Scientist: One aspartate stands out on this target, a helix residue in a mostly acidic patch, and two of the binder's arginines converge on it. The target is a lysozyme inhibitor LprI-like N-terminal domain-containing protein from Burkholderiaceae, and the binder is a nanobody. Poses and binding effects here are all calculated; none is measured. Residues are counted sequentially along each chain.

Target sequence: MRKLLTIPMLLACLSAHAKDTHTEPRPYSPQYYACLDKAGPTTFYDQSADSNCDAEEVKFQKKRINAAYGKLVKLWKDNPQTVAQFNVAQKAWVQWRDSTYALLQEAGGTNGQVVYLVSSDFLLRSLVDQANLLETLVASNGGG
Starting nanobody: EVQLVESGGGLVQAGGSLRLSCVASGITDDNSLRAWYRQPPGNERDWVATIRYKRTFYADSVKGRFTVSRDNAKNTLYLQMNSLEPEDTATYYCWDRENFIWGQGTLVTVSS

Here is the predicted structure of the unmutated complex.
Amino acid sequence: MRKLLTIPMLLACLSAHAKDTHTEPRPYSPQYYACLDKAGPTTFYDQSADSNCDAEEVKFQKKRINAAYGKLVKLWKDNPQTVAQFNVAQKAWVQWRDSTYALLQEAGGTNGQVVYLVSSDFLLRSLVDQANLLETLVASNGGG
Amino acid sequence: EVQLVESGGGLVQAGGSLRLSCVASGITDDNSLRAWYRQPPGNERDWVATIRYKRTFYADSVKGRFTVSRDNAKNTLYLQMNSLEPEDTATYYCWDRENFIWGQGTLVTVSS
């Protein structure tokens, strides 16, 4: 059962309605899309505005990841081998993400707009996917 | 499965206009990157335009002449090409970031 007032971090109204194929769930936070909407008309381009919205979304998703990490370490406090395996996985994920992002920044294309689009898409997508995974693990281990 | 099918290519005189369409089959993401690329005969595939959410981005060579847009109700990406030049002659491809797929392409020939 979803409550509009109990999910302030997402700021989204979580809908119980069936979604059609043209309104698939947005992968990022509602404030991200609100930020992009404030950047001007849809025919206007301003890369600095997009960069600001992307940076705020990065912060938000990292906060989700950090919160879920802390919950999992607490849930697994009596299983030090599980915590050790989790820390190995998290470290490897961070190193992969950062190395790939650096590669895309340097060699993601011959056009600076393409480089930006490819690298920012990778960074945001990787953060959201990890946040979703860790929150799923919290729920499946009785923390949700 | 997700497929992309381009259409609207053809022969046009320099200075003319064409509108390309890219119809996606399957589940679509209104906010995913979709892009147009083009491959001139005997050359590498070049980026043309991208739409991400409601934001559009253009290569310098087409800025002001081409417009990318998306109709989510029809699962269709458009490329409106105005003031066409012979240098715009190419096979135009649609690309979807979510599924990492390309369409088969549609040929645009701009004659002088």

So the aspartate is Asp50, and the arginines are Arg52 and Arg55 in CDR2. The starting design is the first baseline. What does T28S do, in CDR1?

Colleague: It makes no real difference to predicted affinity, so the baseline stays. Thr28's side chain hydrogen-bonds to the backbone of target Thr21; in the variant, Ser28 uses its own backbone to bond with target His22. One polar contact replaces another, which probably explains the tie.

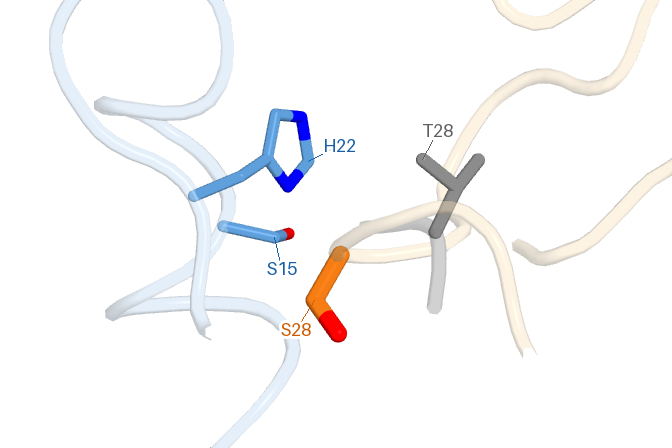
T28S in close-up, with the old side chain gray, the new one orange, and target residues Ser15 and His22 blue. These views use one predicted model apiece and draw its polar contacts as dashes; only those that persist from model to model count as bonds in the text.

Scientist: Next is Y53R, in the middle of CDR2.

Colleague: The predicted effect is strongly negative, and the baseline is kept. Tyr53 lies against target Tyr33, Leu36 and Asp37, and also hydrogen-bonds to Asp37. With Arg53, the prediction no longer settles on a trustworthy pose. Arginine could in principle pair with Asp37, but it has no aromatic ring, and that is likely the costlier loss.

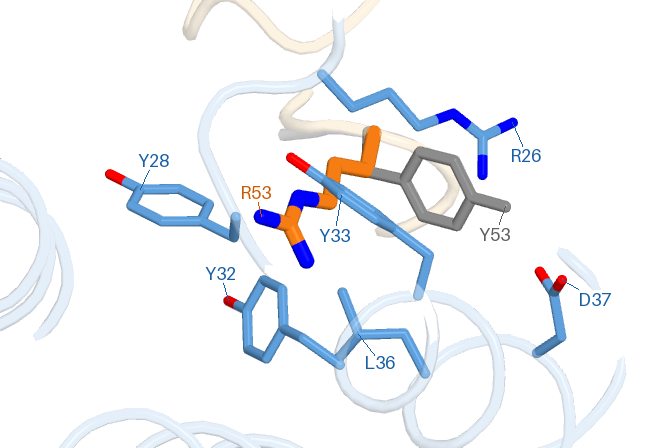
Y53R, with the variant laid onto the earlier design's pose, beside target residues Tyr33, Leu36 and Asp37.

Scientist: And Y53W, which keeps an aromatic ring there?

Colleague: Y53W is predicted to bind worse, though the drop is smaller than with arginine. The baseline still has Tyr53 touching Tyr33, Leu36 and Asp37. No dependable pose emerges for Trp53, so its contacts can't be read. Perhaps the ring helps, but the bulkier tryptophan doesn't replace tyrosine's hydroxyl.

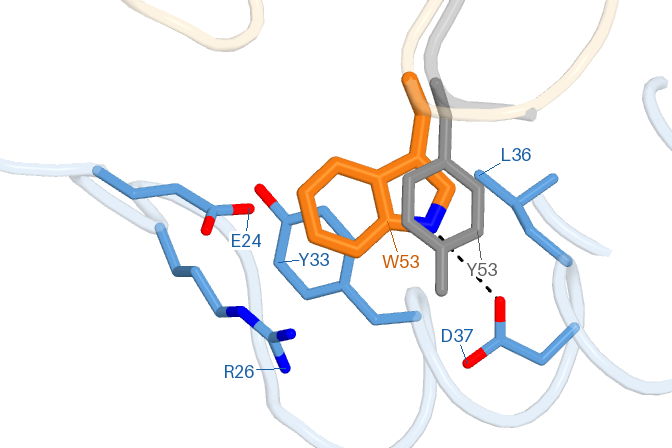
Y53W beside target residues Glu24, Arg26, Tyr33, Leu36 and Asp37.

Scientist: One position back in CDR2, the replacement is R52W.

Colleague: Predicted affinity decreases sharply, and the baseline is unchanged. Arg52 forms salt bridges with target Asp50 and Asp54 and a hydrogen bond to Ser120. Trp52 gives no reliable pose. The likely reason is charge: tryptophan is neutral and can't answer two aspartates.

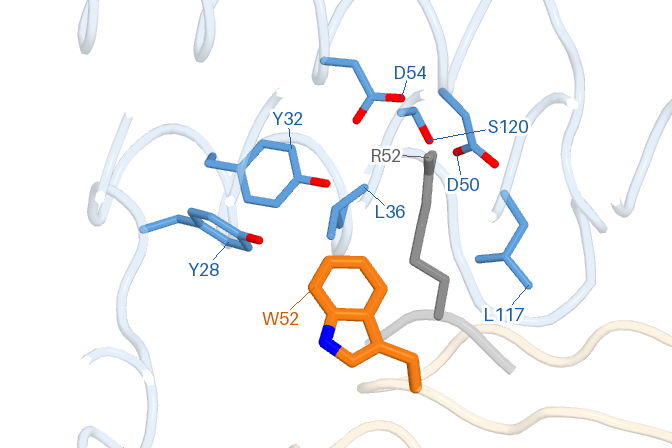
R52W beside target residues Asp50, Asp54, Leu117 and Ser120.

Scientist: What about R52N, polar but uncharged?

Colleague: It underperforms in silico, clearly but less severely than tryptophan. This time there is a pose to read, and it has shifted. The salt bridges to Asp50 and Asp54 are gone, and Asn52 makes only slight contact with target Asp121. Elsewhere, Trp47 leaves Gln113, Arg55 loses its salt bridge with Asp50, and Tyr58 loses its backbone hydrogen bond to Gln113. New contacts from Asp29 and Asp30 to target Pro25, Arg26 and Pro27 don't make up for this. Polarity without charge seems insufficient here, and the baseline holds.

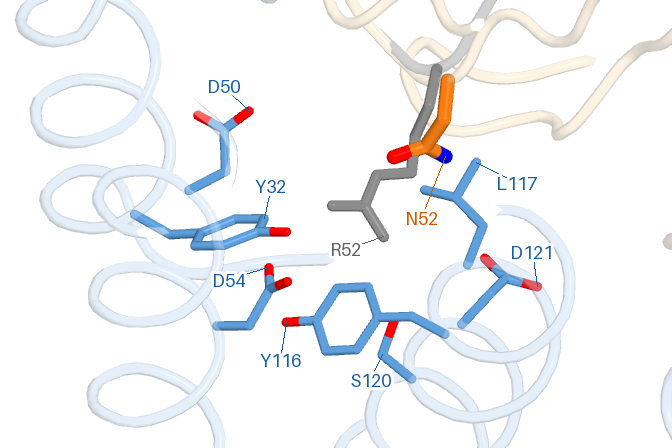
R52N beside target residues Asp50, Asp54, Ser120 and Asp121.

Scientist: Back to CDR1 for S32T.

Colleague: Predicted binding is about level with the baseline, which stays. Ser32 only grazes target Arg125, and Thr32 has no lasting contact with the target. With so little at stake at this position, a tie is unsurprising.

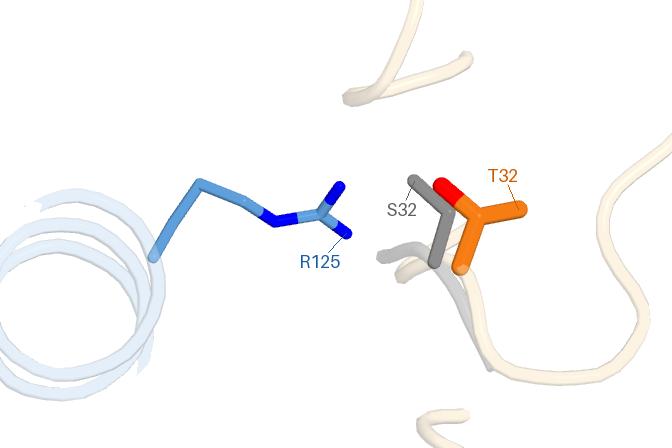
S32T beside target residue Arg125.

Scientist: R55L changes the other arginine facing Asp50.

Colleague: R55L is predicted to bind far worse, so Arg55 remains. In the baseline it rests against Asp50 and forms a salt bridge with it. Leu55 yields no convincing pose. Leucine is fairly large but has no charge, so the lost attraction to the aspartate is the probable cause.

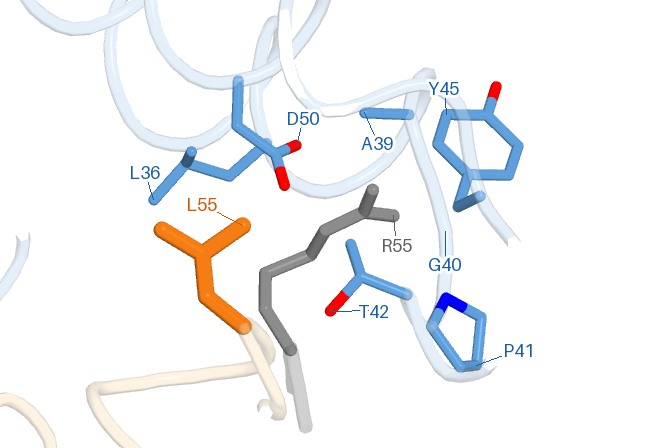
R55L beside target residues Leu36, Thr42 and Asp50.

Scientist: Two positions on, F57M swaps one greasy side chain for another.

Colleague: The predicted effect is negative, and large. Phe57 sits on target Asp50 and Leu117, while Met57 leaves the pose uncertain. Both side chains are nonpolar, so general greasiness doesn't account for the drop; the flat aromatic ring may be what matters. The baseline carries on.

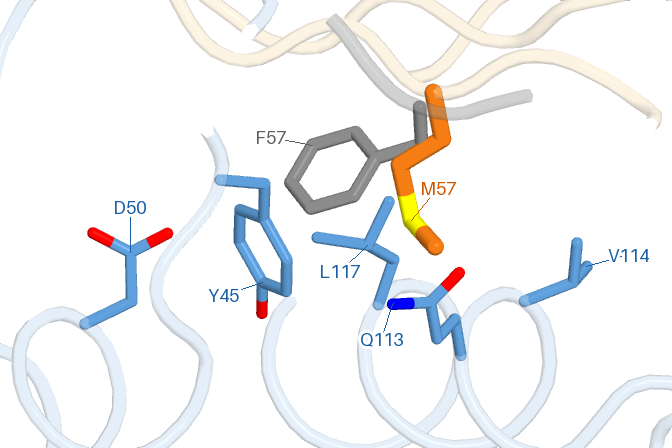
F57M beside target residues Asp50, Gln113 and Leu117.

Scientist: Position 53 again, now with Y53G.

Colleague: In silico, it underperforms the baseline by a wide margin. Glycine has no side chain to take over Tyr53's contacts with Tyr33, Leu36 and Asp37, and the model finds no firm pose. Losing the whole ring and hydroxyl is explanation enough, though still an inference.

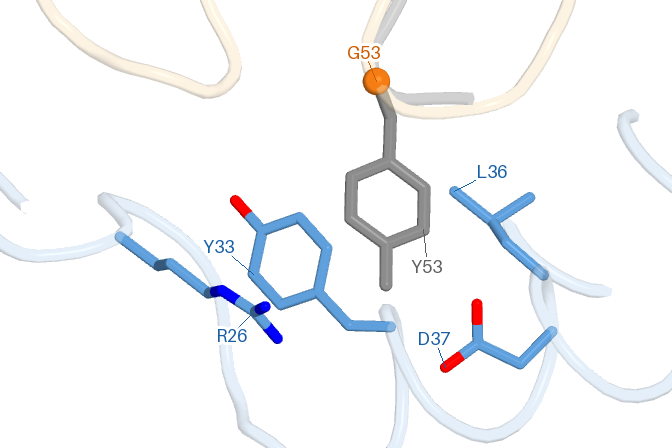
Y53G, with the variant laid onto the earlier design's pose, beside target residues Tyr33, Leu36 and Asp37.

Scientist: T56Y puts a large aromatic residue late in CDR2.

Colleague: Predicted affinity hardly moves, and Thr56 stays in the baseline. Thr56 has only a light touch on target Thr42; Tyr56 lies firmly against it. Arg52 also gains a hydrogen bond to target Tyr116, but binder Asn31 loses its contact with target Tyr33. Those gains and that loss may roughly cancel.

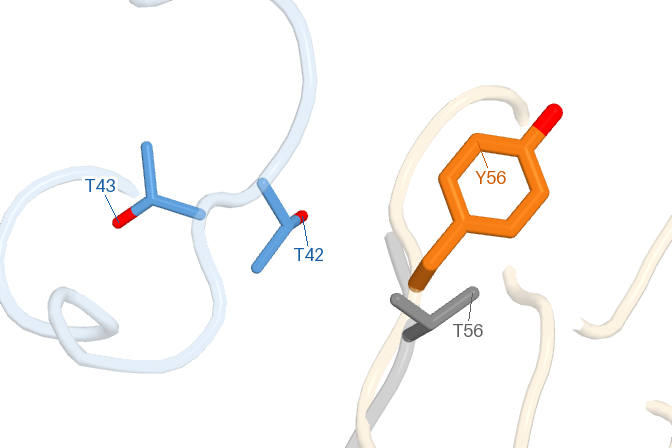
T56Y beside target residues Thr42 and Thr43.

Scientist: This round returns to position 52 with R52P.

Colleague: R52P is predicted to bind much worse. The baseline's Arg52 pairs with Asp50 and Asp54 and hydrogen-bonds to Ser120; Pro52 leaves no pose worth trusting. Proline is uncharged, like the tryptophan and asparagine tried here, so the missing positive charge is again the likeliest reason.

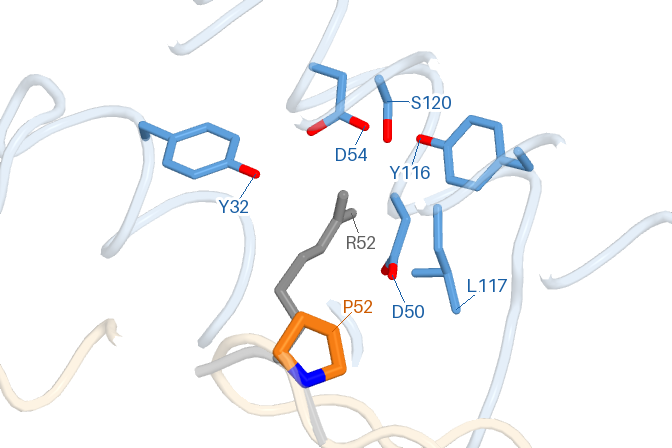
R52P, with the variant laid onto the earlier design's pose, beside target residues Asp50, Asp54 and Ser120.

Scientist: And T56L?

Colleague: No meaningful change is predicted, so the baseline stands. Leu56 keeps no steady contact with the target, not even Thr56's light one with Thr42, and Asn31 again loses target Tyr33. Position 56 appears to contribute little through its side chain.

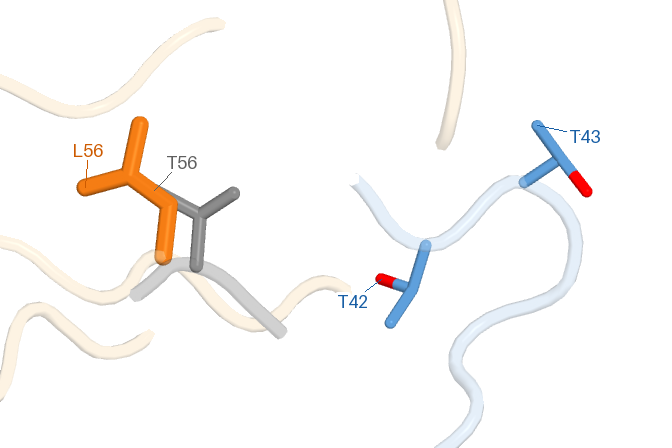
T56L beside target residues Thr42 and Thr43.

Scientist: L33E places an acid in CDR1.

Colleague: It is predicted to bind worse, and the baseline keeps Leu33. That leucine sits on target Leu117, a nonpolar partner. Glu33 gives no clear pose, plausibly because a charged side chain is a poor match for leucine.

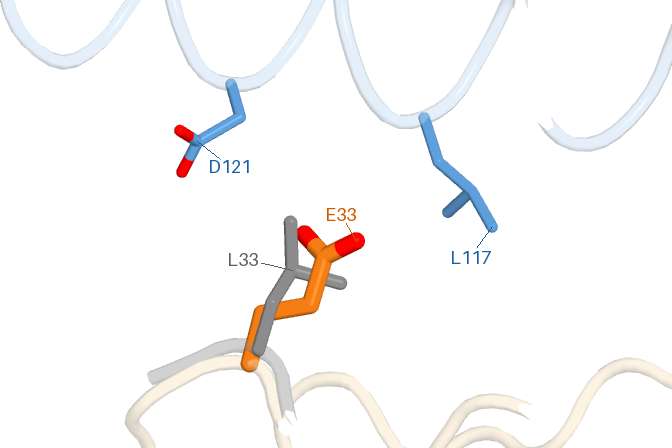
L33E, with the variant laid onto the earlier design's pose, beside target residues Leu117 and Asp121.

Scientist: Y53S keeps a hydroxyl at position 53 but drops the ring.

Colleague: Predicted affinity decreases heavily, and Tyr53 stays. Ser53 is too small to cover Tyr33 and Leu36 as tyrosine does, and no sound pose comes out. A hydroxyl alone seems not to be enough.

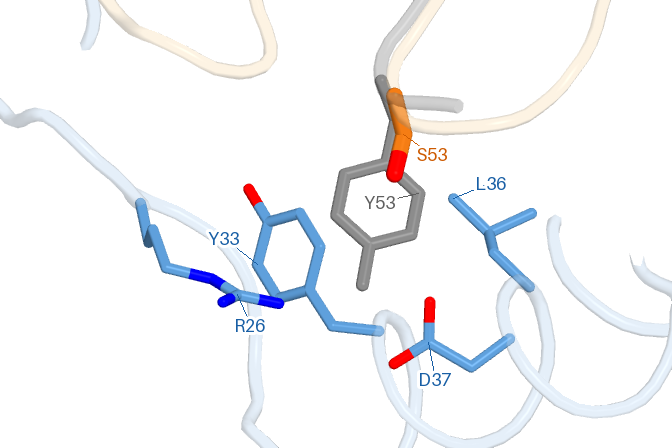
Y53S beside target residues Tyr33, Leu36 and Asp37.

Scientist: In CDR3, E98R reverses a charge.

Colleague: E98R is predicted to bind far better and becomes the new baseline. The local contacts don't explain it: Glu98 had a salt bridge with target Arg125, whereas Arg98 sits near that same positive charge. Elsewhere, Phe57 gains Gln113, Trp95 and Arg97 both reach target Val118, and Arg97 moves out of Arg125's reach, while Tyr58 loses its backbone bond to Gln113. A more positive binder may simply suit an acidic site, but that is tentative.

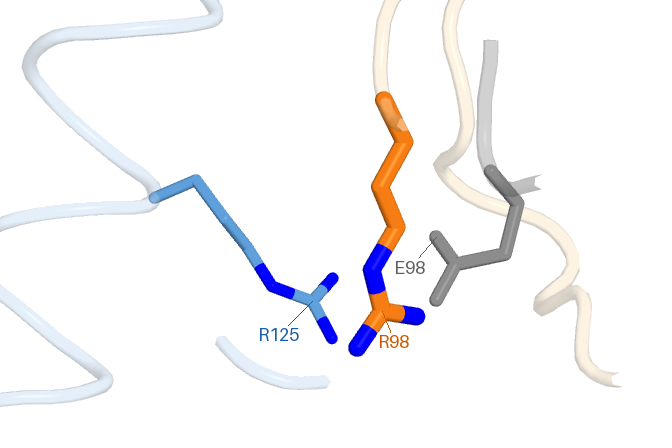
E98R beside target residue Arg125.

Scientist: With Arg98 carried forward, the next replacement is N31W in CDR1.

Colleague: It outperforms that baseline in silico, so both replacements are now kept. Asn31 touched only target Tyr33. Trp31 keeps that contact, adds Pro25, Arg26 and Pro27, and its side chain hydrogen-bonds to the backbone of Glu24 and Pro25. The pose shifts: Tyr58 regains its bond to Gln113, while Asp29 loses a salt bridge with Arg125. The broad aromatic surface probably accounts for much of the gain.

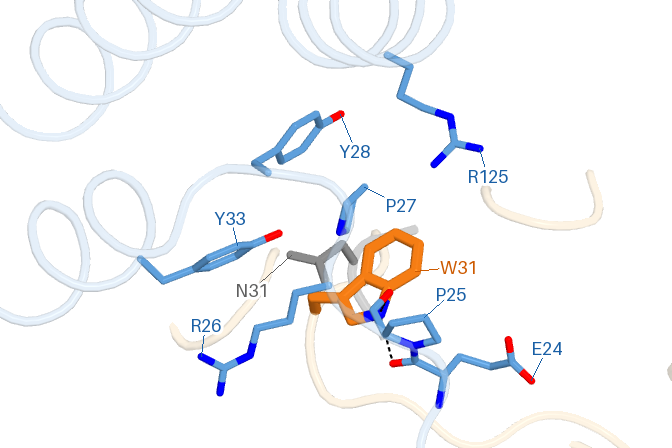
N31W beside target residues Glu24, Pro25, Arg26, Pro27 and Tyr33.

Scientist: On that baseline, what does L33Y do?

Colleague: The predicted effect is strongly negative, and Leu33 is retained. Leu33 now touches both Leu117 and Asp121. Tyr33 on the binder gives no dependable pose, perhaps because it is too bulky for the space leucine fills.

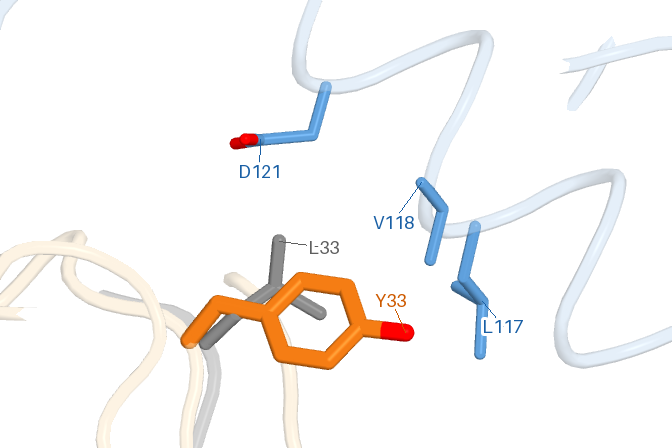
L33Y, with the variant laid onto the earlier design's pose, beside target residues Leu117, Val118 and Asp121.

Scientist: Which design comes out on top, then?

Colleague: The one carrying E98R and N31W, predicted to bind far better than the start. In its modelled pose, Arg98 forms a salt bridge with target Glu24, a partner not seen when E98R first came in.

Final nanobody: EVQLVESGGGLVQAGGSLRLSCVASGITDDWSLRAWYRQPPGNERDWVATIRYKRTFYADSVKGRFTVSRDNAKNTLYLQMNSLEPEDTATYYCWDRRNFIWGQGTLVTVSS

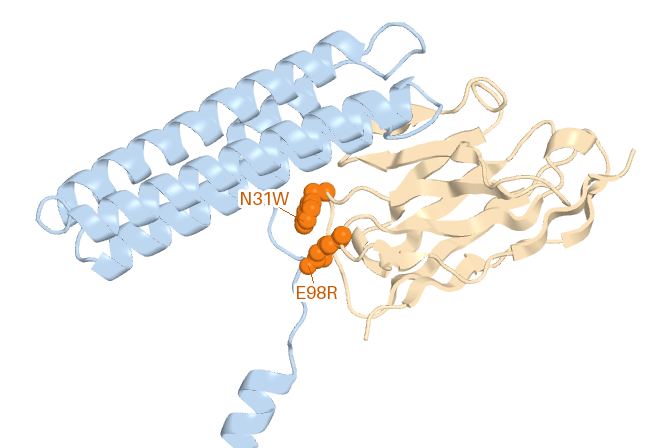
The whole final complex, with the target pale blue, the binder pale orange, and the side chains that differ from the start as orange spheres.

Scientist: What does this target want from a binder?

Colleague: The predictions favor positive charge facing the acidic helices. Arg52 answers Asp50 and Asp54, and every uncharged replacement there scores worse in silico; Arg55 answers Asp50, though only leucine tests it. They favor tyrosine at 53, where ring and hydroxyl both seem to count: tryptophan is predicted to lose least, while arginine, glycine and serine lose more. Phe57 looks best left aromatic, on the evidence of methionine alone. Position 33 favors leucine over either an acid or a larger aromatic.

At the edge, a broad aromatic at 31 is favored for reaching the stretch from Glu24 to Pro27. Arginine at 98 is favored too, though why is less certain. Positions 28, 32 and 56 tolerate the changes tried, so they offer freedom rather than obvious gains. What to avoid is stripping charge from the CDR2 arginines, shrinking Tyr53, or putting an acid against Leu117.